Scientist: The target is a GIY-YIG catalytic domain-containing protein from Eubacteriales, possibly a single domain of it.

Target sequence: MKDKKSKKALRAQYEERTITGGVYVIRNTQSGQILLESTTDLTGSRNRFDFARKTGAGVNLKLQRDWSHLGGDQFEFEVLETLDKSETQTGEAFAEDLEVLEEFWQEKLKDAYFY

Starting antibody Fv: VH: QVQLQESGPGLVAPSQSLSITCTVSGFLLNGYSLNWVRQPPGKGLEWLGMIFNGTFTEYNSALKSRLSISKDNSKSQVFLKMNSLHTDDTARYYCARTKVLVFVYWGQGTTVTVSS VL: DIVLTQSPASLSASVGETVTITCRASGNIRNSLAWYQQKQGKSPQLLVYYGNILADGVPSRFSGSGSGTQYSLKINSLQPDDFGSYYCQHGSSYSTFGGGTKLEIK

Computed backbone of the complex, before any changes:
């Protein structure tokens, strides 16, 4: 396939890209302790986690003590639920929906060991 | 576009096991919860269970001992298995995906009749 | 476990009338309640979620209300296309449905 065809396909894909948020946990695999968060940008949150794992930089403040002691390889990123933003939905309404999902997951996992 | 389609055996004998497949498209299974709901003829909706990510399943407590839900992310499929069928298990079986704790996306359902 | 009690079980009404269907929860469900319409031979369709938020594409003559343990679905100016069954649903670590309300056009 030629570069020109690939460039046109990438532009179309970018212009139709869905905004995907979600609720995720970062789990300390040694203690079982979890950090539960929601995000309007699930890919971005995963990328920040992967970067911190590879480099040790940009570690979430709540995890820093255990991260420096155990190393990033002892932590896992797990998506609990994703949520796609509707084209007609405002960013504020999208964030409110994610707050509802976060509350649901906090209640569902209420017996977990949280950071 | 999100789509779900159930496929099942149609007719099954009592005491046998039921297996139904939900094939999905328009989204990746990982990160979404999938639910099974059934409806006996002329009766209401009954939730059977759900599978979240690969580590979480929940079942209707009255049916839990007979139910198993699993998935294959690479095939975009979710599976319902129900053991020890009796004629009261005759129903239309739906798979559904949640959005904000509600069932926004439904399959068309597949009818399973339990009869000798 | 939360139990949802819908009333009435069946209801007859004329085109143009306003009807209200109720759903009572056995404990506080904090607006985690949805309403579905199911037409004969079809899959359920979401009408209202989180107690009072109208789903995309649902006509504004439908509305949800309530809080705590008591919730209602109101249908203003009934249309011929509104007959069918209506279900309330609560979602948490499990899900449950009300018994349903069959709405028949007189």

All structures and outcomes here are computed predictions, untested by experiment.

Numbering each chain sequentially, can a variant with heavy Y to L at position 32 and light D to W at position 56 out-bind the starting sequence?

Colleague: No, it is predicted to fall short. CDR-H1 loses an aromatic ring and CDR-L2 trades a charge for one. Neither antibody has a reliable pose, so contacts cannot explain the drop. The start remains the parent sequence until something beats it.

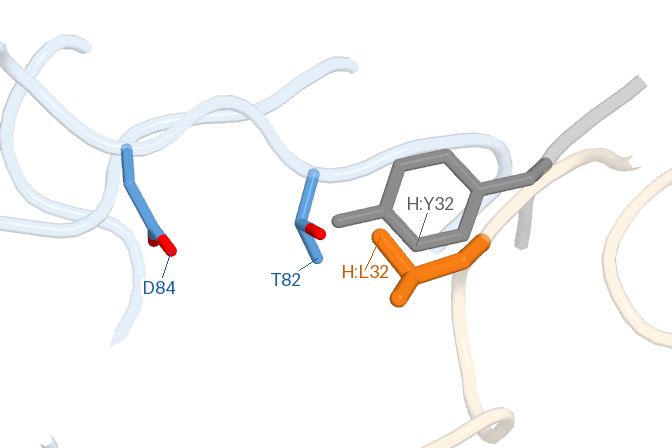
Heavy Y to L at position 32 with target T82 and D84, the old side chain gray, the new orange and target residues blue. Each close-up shows one of several predicted models, with close polar atoms joined by dashes; the text follows the consensus of the predictions, so the two can differ.

Scientist: Will heavy L to I at position 101 and light S to G at position 93 strengthen engagement?

Colleague: No, predicted binding weakens. Branching moves nearer the backbone in CDR-H3 and CDR-L3 loses a hydroxyl, but the placement stays uncertain.

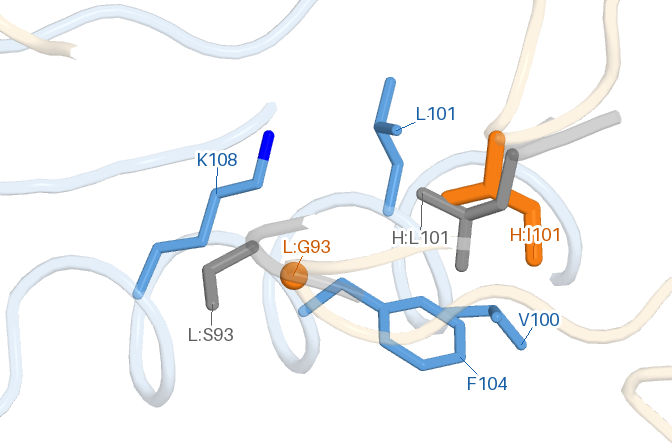
Heavy L to I at position 101 and light S to G at position 93, with target V100, L101, F104 and K108.

Scientist: Are heavy F to M at position 56 and L to P at position 101 favourable for binding?

Colleague: Unfavourable, by prediction. Methionine replaces a CDR-H2 ring with a flexible chain, and proline constrains CDR-H3. No dependable pose shows which matters.

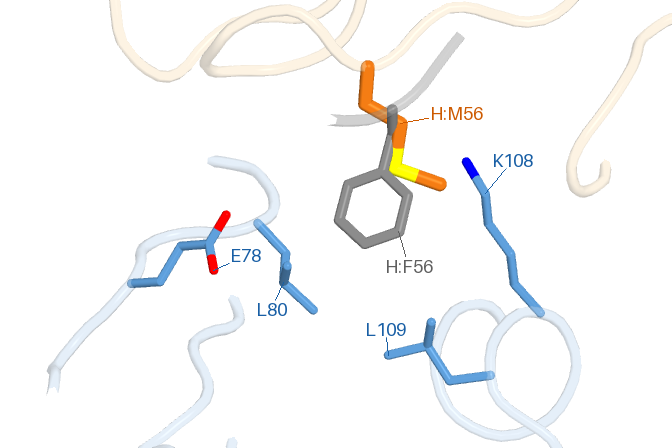
Heavy F to M at position 56, with target E78, L80, K108 and L109.

Scientist: How do heavy E to S at position 58 and light S to Y at position 92 rate for affinity?

Colleague: Most likely negative, as modelled. CDR-H2 loses an acid and CDR-L3 gains bulk, with no trustworthy contacts to interpret.

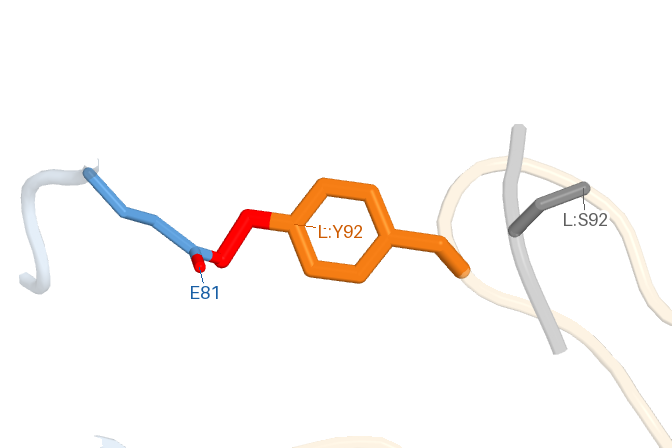
Light S to Y at position 92 with target E81, the old binder laid onto the new pose.

Scientist: Can heavy S to R at position 33, with L to I at position 101, out-bind the parent sequence?

Colleague: No, the prediction falls short. CDR-H1 gains a long, positive side chain, but the pose remains unresolved. Isoleucine has now failed in two pairings, though never alone.

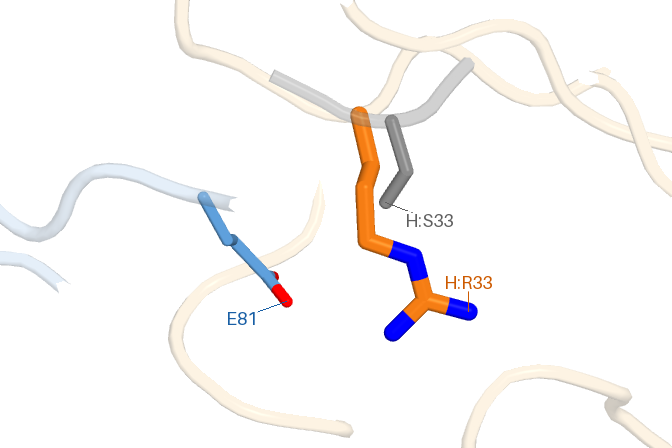
Heavy S to R at position 33, with target E81.

Scientist: Will heavy E to G at position 58 and light S to N at position 93 tighten binding?

Colleague: No, it is expected to loosen. The CDR-H2 acid disappears and a CDR-L3 hydroxyl becomes an amide, again without a settled pose.

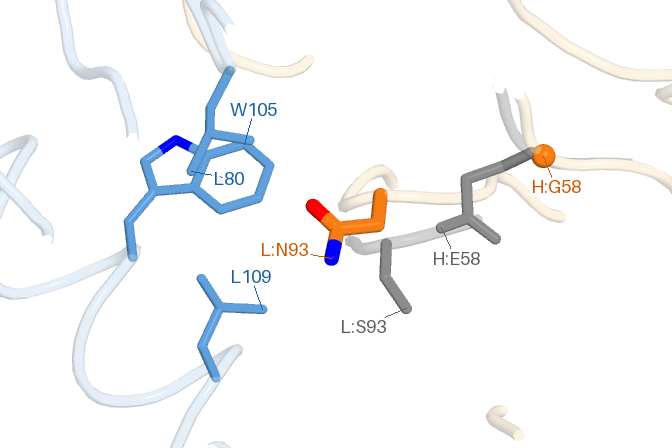
Light S to N at position 93 and heavy E to G at position 58, with target L80, W105 and L109, the old binder laid onto the new pose.

Scientist: Are heavy G to A at position 31 and N to I at position 53 favourable or unfavourable?

Colleague: Neither; the prediction looks neutral. CDR-H1 and CDR-H2 become more hydrophobic without securing a pose, and the parent sequence stays.

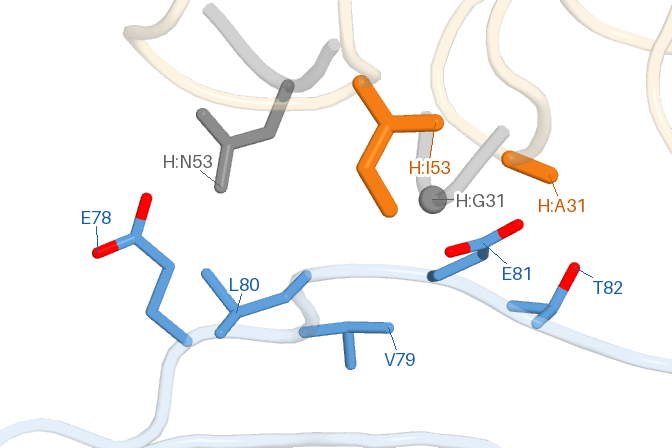
Heavy N to I at position 53 and G to A at position 31, with target E78 through T82.

Scientist: Rate heavy G to D at position 31, with light S to D at position 93.

Colleague: Probably negative for predicted affinity. CDR-H1 and CDR-L3 each gain an acid, but the placement is too doubtful to blame charge repulsion.

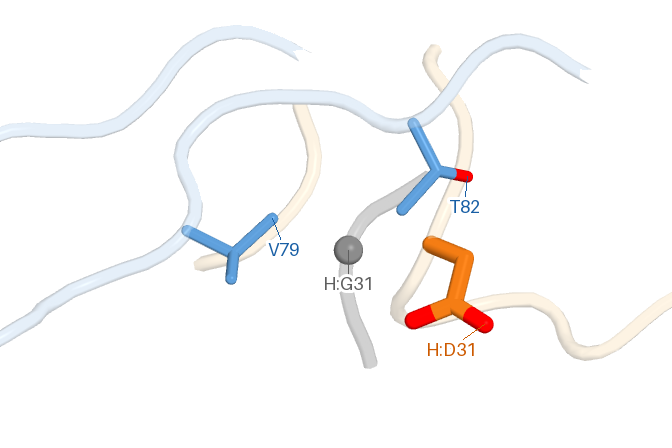
Heavy G to D at position 31, with target V79 and T82.

Scientist: Can heavy V to F at position 100, with light L to V at position 33, out-bind the parent sequence?

Colleague: No, it falls short in the prediction. A hydrophobic side chain grows in CDR-H3 and another shrinks in CDR-L1. Their effects cannot be separated, and no firm pose emerges.

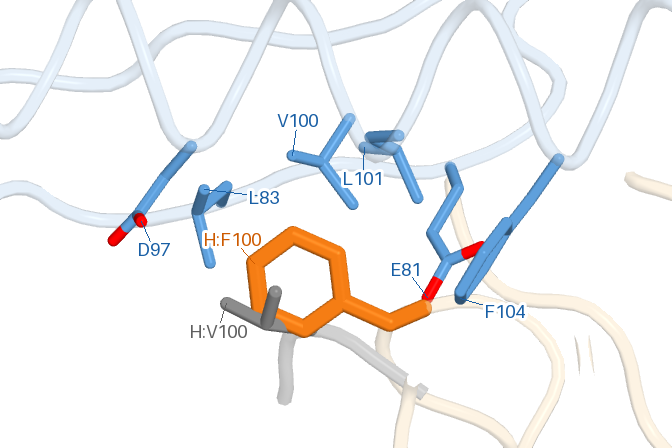
Heavy V to F at position 100, with target L83, V100, L101 and F104.

Scientist: Will heavy Y to N at position 32 and T to H at position 98 engage the target more strongly?

Colleague: No, less strongly, as computed. CDR-H1 gives up a ring and the base of CDR-H3 gains one, with no reliable contacts to explain the result.

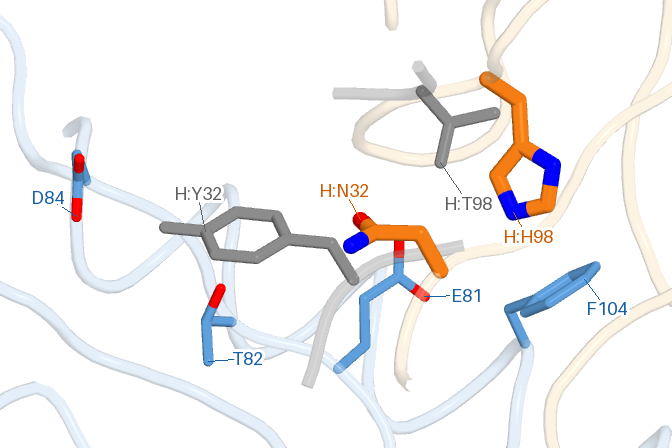
Heavy Y to N at position 32 and T to H at position 98, with target E81, T82, D84 and F104.

Scientist: Do heavy V to S at position 100 and light S to G at position 92 favour binding?

Colleague: They are predicted to be unfavourable. CDR-H3 loses hydrophobic surface and CDR-L3 gains flexibility, while the pose stays undetermined.

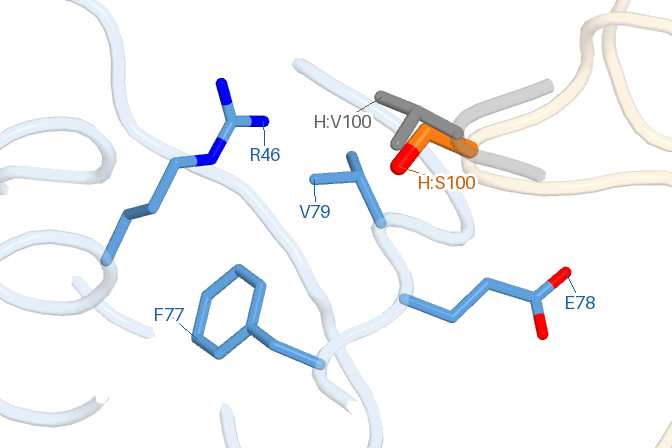
Heavy V to S at position 100 with target R46, F77, E78 and V79, the old binder laid onto the new pose.

Scientist: How do heavy F to W at position 52 and E to D at position 58 rate?

Colleague: Most likely positive for predicted affinity, and this variant becomes the parent sequence. A credible pose appears. In CDR-H2, heavy W52 rests against target E81, F104, W105 and K108, while heavy D58 forms a salt bridge with target K108.

The broader ring plausibly covers more of the aromatic patch on the target's helix, and the shorter acid may suit the distance to the lysine. Neither substitution can take sole credit.

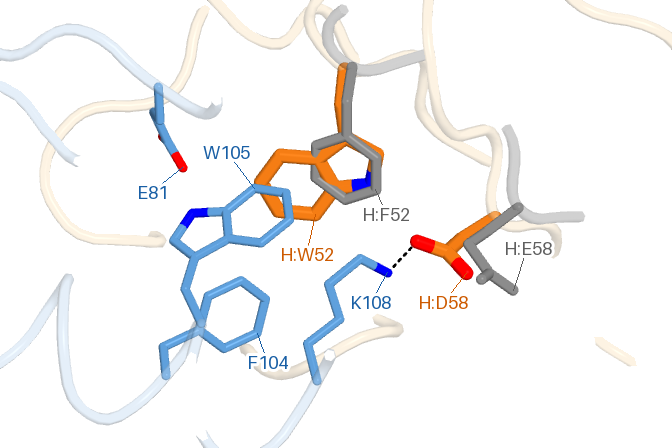
Heavy F to W at position 52 and E to D at position 58, with target E81, F104, W105 and K108.

Scientist: Can heavy L to N at position 28, with light D to N at position 56, out-bind this parent sequence?

Colleague: No, it is predicted to do worse, and the pose becomes uncertain. Heavy L28 in CDR-H1 has no lasting target contact, whereas light D56 in CDR-L2 hydrogen-bonds to target T88. An amide may be a poorer acceptor there, or the leucine may support its own loop.

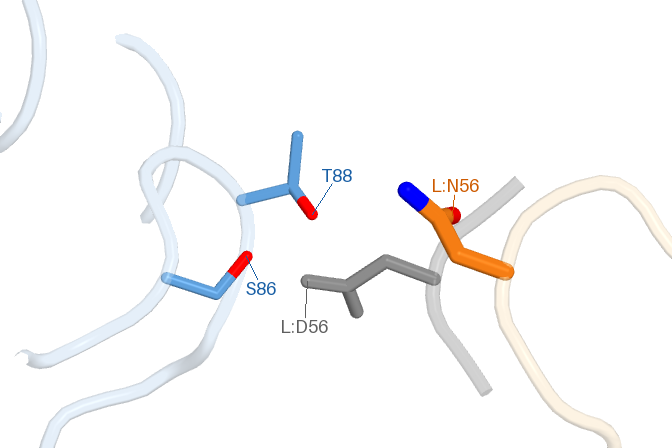
Light D to N at position 56, with target S86 and T88.

Scientist: Will heavy G to N at position 31 and Y to H at position 32, plus light S to R at position 32 and S to G at position 92, strengthen engagement?

Colleague: Yes, predicted binding strengthens, and all four carry forward. In CDR-H1, heavy N31 keeps the glycine's backbone-to-backbone hydrogen bond with target T82, loses a second bond, and adds packing against that strand residue. Heavy Y32 lay against target T82 and hydrogen-bonded to target D84; histidine instead hydrogen-bonds to T82.

In CDR-L1, light S32 had no consistent contact, but arginine reaches target V100 and forms a salt bridge with target E103. Its length and charge seem suited to this partly acidic helix. Light position 92 only grazes target F104 either way.

Elsewhere, heavy L101 meets target V100, light Y50 and S93 gain hydrogen bonds to target D97 and E107 respectively, and heavy F56 leaves target W105. The gain belongs to the whole set.

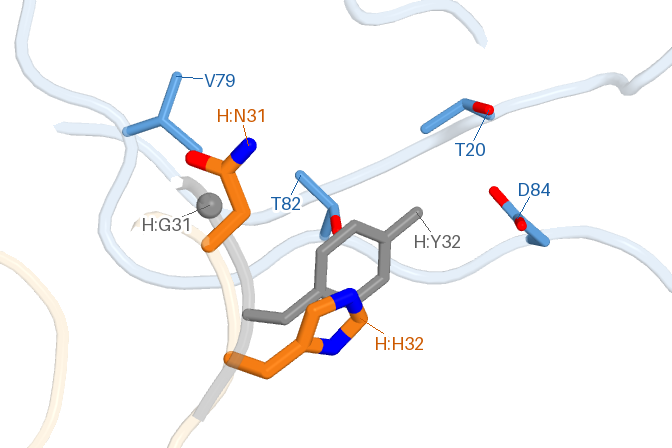
Heavy G to N at position 31 and Y to H at position 32, with target T20, V79, T82 and D84.

Scientist: Are heavy V to F at position 100 and light G to A at position 91 favourable?

Colleague: Favourable, by prediction, giving a new parent sequence. Heavy F100 keeps the valine's packing against target L83, D97, V100 and L101, reaches F104, and adds a backbone hydrogen bond to target E81. In CDR-L3, light A91 puts a methyl against target F104, where glycine made no steady contact. Together they probably cover this hydrophobic surface more fully.

The pose shifts: heavy M50, W52 and F56 gain contacts with target K108, L109 and R27 respectively. Heavy L101 leaves target V100, and light R30 and R32 lose salt bridges to target E103. The same phenylalanine failed earlier with a different partner and parent sequence, so context appears to matter.

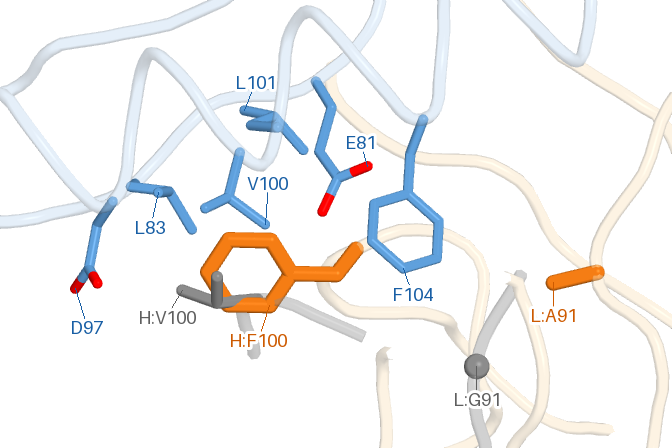
Heavy V to F at position 100 and light G to A at position 91, with target E81, L83, V100, L101 and F104.

Scientist: Rate heavy N to Y at position 53 and F to W at position 100, with light Y to P at position 50 and A to G at position 91.

Colleague: Strongly negative for predicted affinity, with no reliable pose left. In the parent sequence, heavy N53 hydrogen-bonds to the target's V79 backbone and touches L80, while heavy F100 sits against the hydrophobic patch. Larger rings may crowd both sites.

Light Y50 packs against target V100 and F104 and hydrogen-bonds to E103, a double role proline cannot copy. Glycine also removes light A91's methyl from target F104. Any of these could contribute.

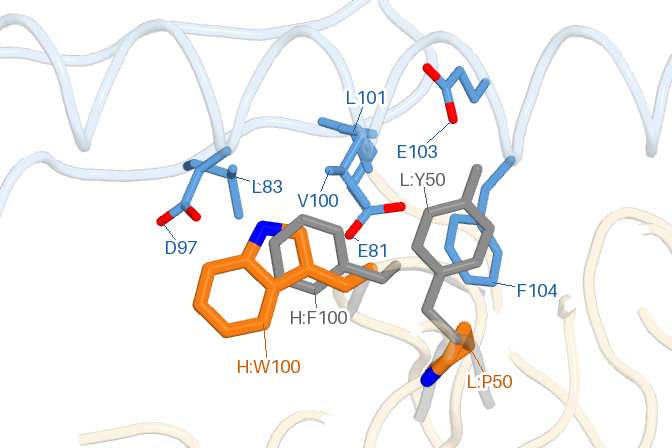
Heavy F to W at position 100 and light Y to P at position 50, with target V100, E103 and F104, the variant laid onto the earlier pose.

Scientist: Can heavy N to T at position 31, F to Y at position 56 and L to V at position 101, with light S to D at position 93, out-bind the parent sequence?

Colleague: No, it is predicted to fall far short, and the pose is no longer dependable. Heavy N31 holds target T82, heavy F56 leans on target R27, and heavy L101 spans target F104, W105 and K108. Threonine adds branching near a bonded backbone, tyrosine adds a hydroxyl, and valine may lack the reach.

Light S93 hydrogen-bonds with the target's K108 backbone. Aspartate may disturb that arrangement and brings negative charge near target E107, but no single cause is isolated.

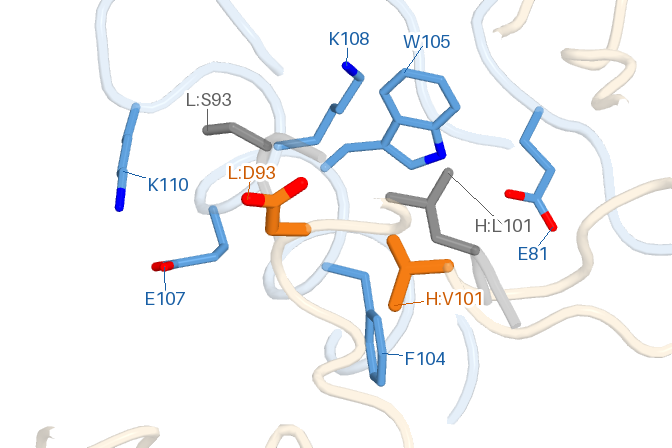
Heavy L to V at position 101 and light S to D at position 93, with target F104, W105, E107 and K108, the variant laid onto the earlier pose.

Scientist: Will heavy N to F at position 30 and N to V at position 31, with light A to V at position 91 and S to D at position 93, tighten binding?

Colleague: No, predicted binding is far weaker, again without a trustworthy pose. Heavy N30 only brushes target V79, so a ring has little evident role there. The valines add branching where heavy N31 meets target T82 and light A91 meets target F104, possibly crowding both. Aspartate again replaces the serine bonded to target K108, though always alongside other substitutions.

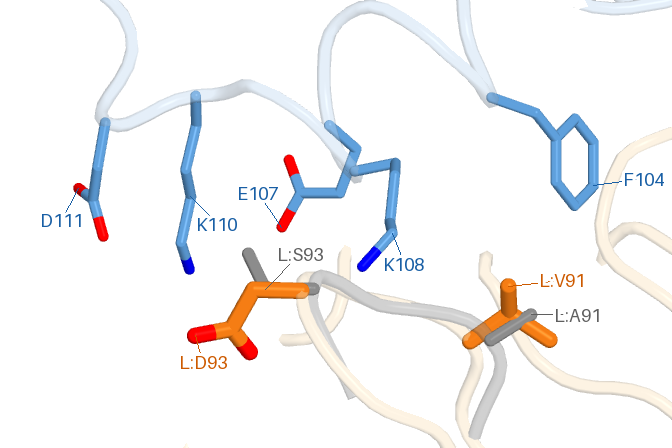
Light S to D at position 93 and A to V at position 91, with target F104, E107, K108 and K110, the variant laid onto the earlier pose.

Scientist: Which design is best overall?

Colleague: The current parent sequence, carrying heavy N31, H32, W52, D58 and F100, and light R32, A91 and G92. It is predicted to bind far better than the start, with moderate confidence in its interface.

Final sequence: VH: QVQLQESGPGLVAPSQSLSITCTVSGFLLNNHSLNWVRQPPGKGLEWLGMIWNGTFTDYNSALKSRLSISKDNSKSQVFLKMNSLHTDDTARYYCARTKFLVFVYWGQGTTVTVSS VL: DIVLTQSPASLSASVGETVTITCRASGNIRNRLAWYQQKQGKSPQLLVYYGNILADGVPSRFSGSGSGTQYSLKINSLQPDDFGSYYCQHAGSYSTFGGGTKLEIK

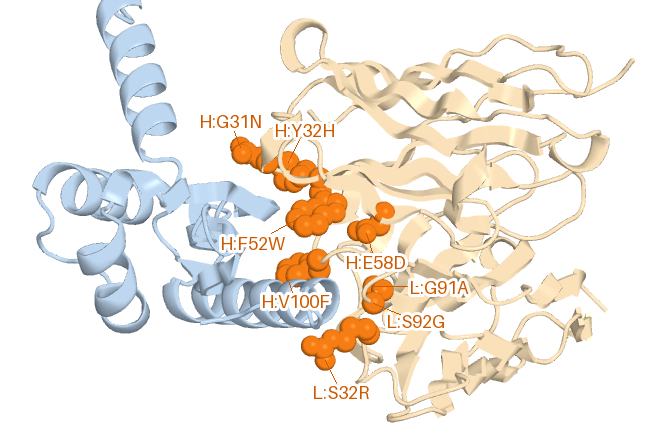
The final complex, target pale blue and binder pale orange, with side chains that differ from the start as orange spheres.

Scientist: What does this target want from a binder?

Colleague: The predictions favour hydrophobic coverage of the helix from target D97 to L109 and the neighbouring strand. Aromatic heavy W52 and F100 carry much of it, with heavy L101, light Y50 and a small light A91 also gathered around target F104.

Around that core, they favour matched charges: heavy D58 with target K108, and light R30 with target E107, which light R32 also lies against. Hydrogen bonds anchor the edges, from heavy N31 and H32 to target T82, heavy N53 to the target's V79 backbone, and light S93 to its K108 backbone.

They disfavour variants that remove the acid at heavy 58 or light 56, replace heavy L101 or light S93, or add bulk beyond heavy F100 or light A91. Those cautions are tentative, because every substitution came in combination.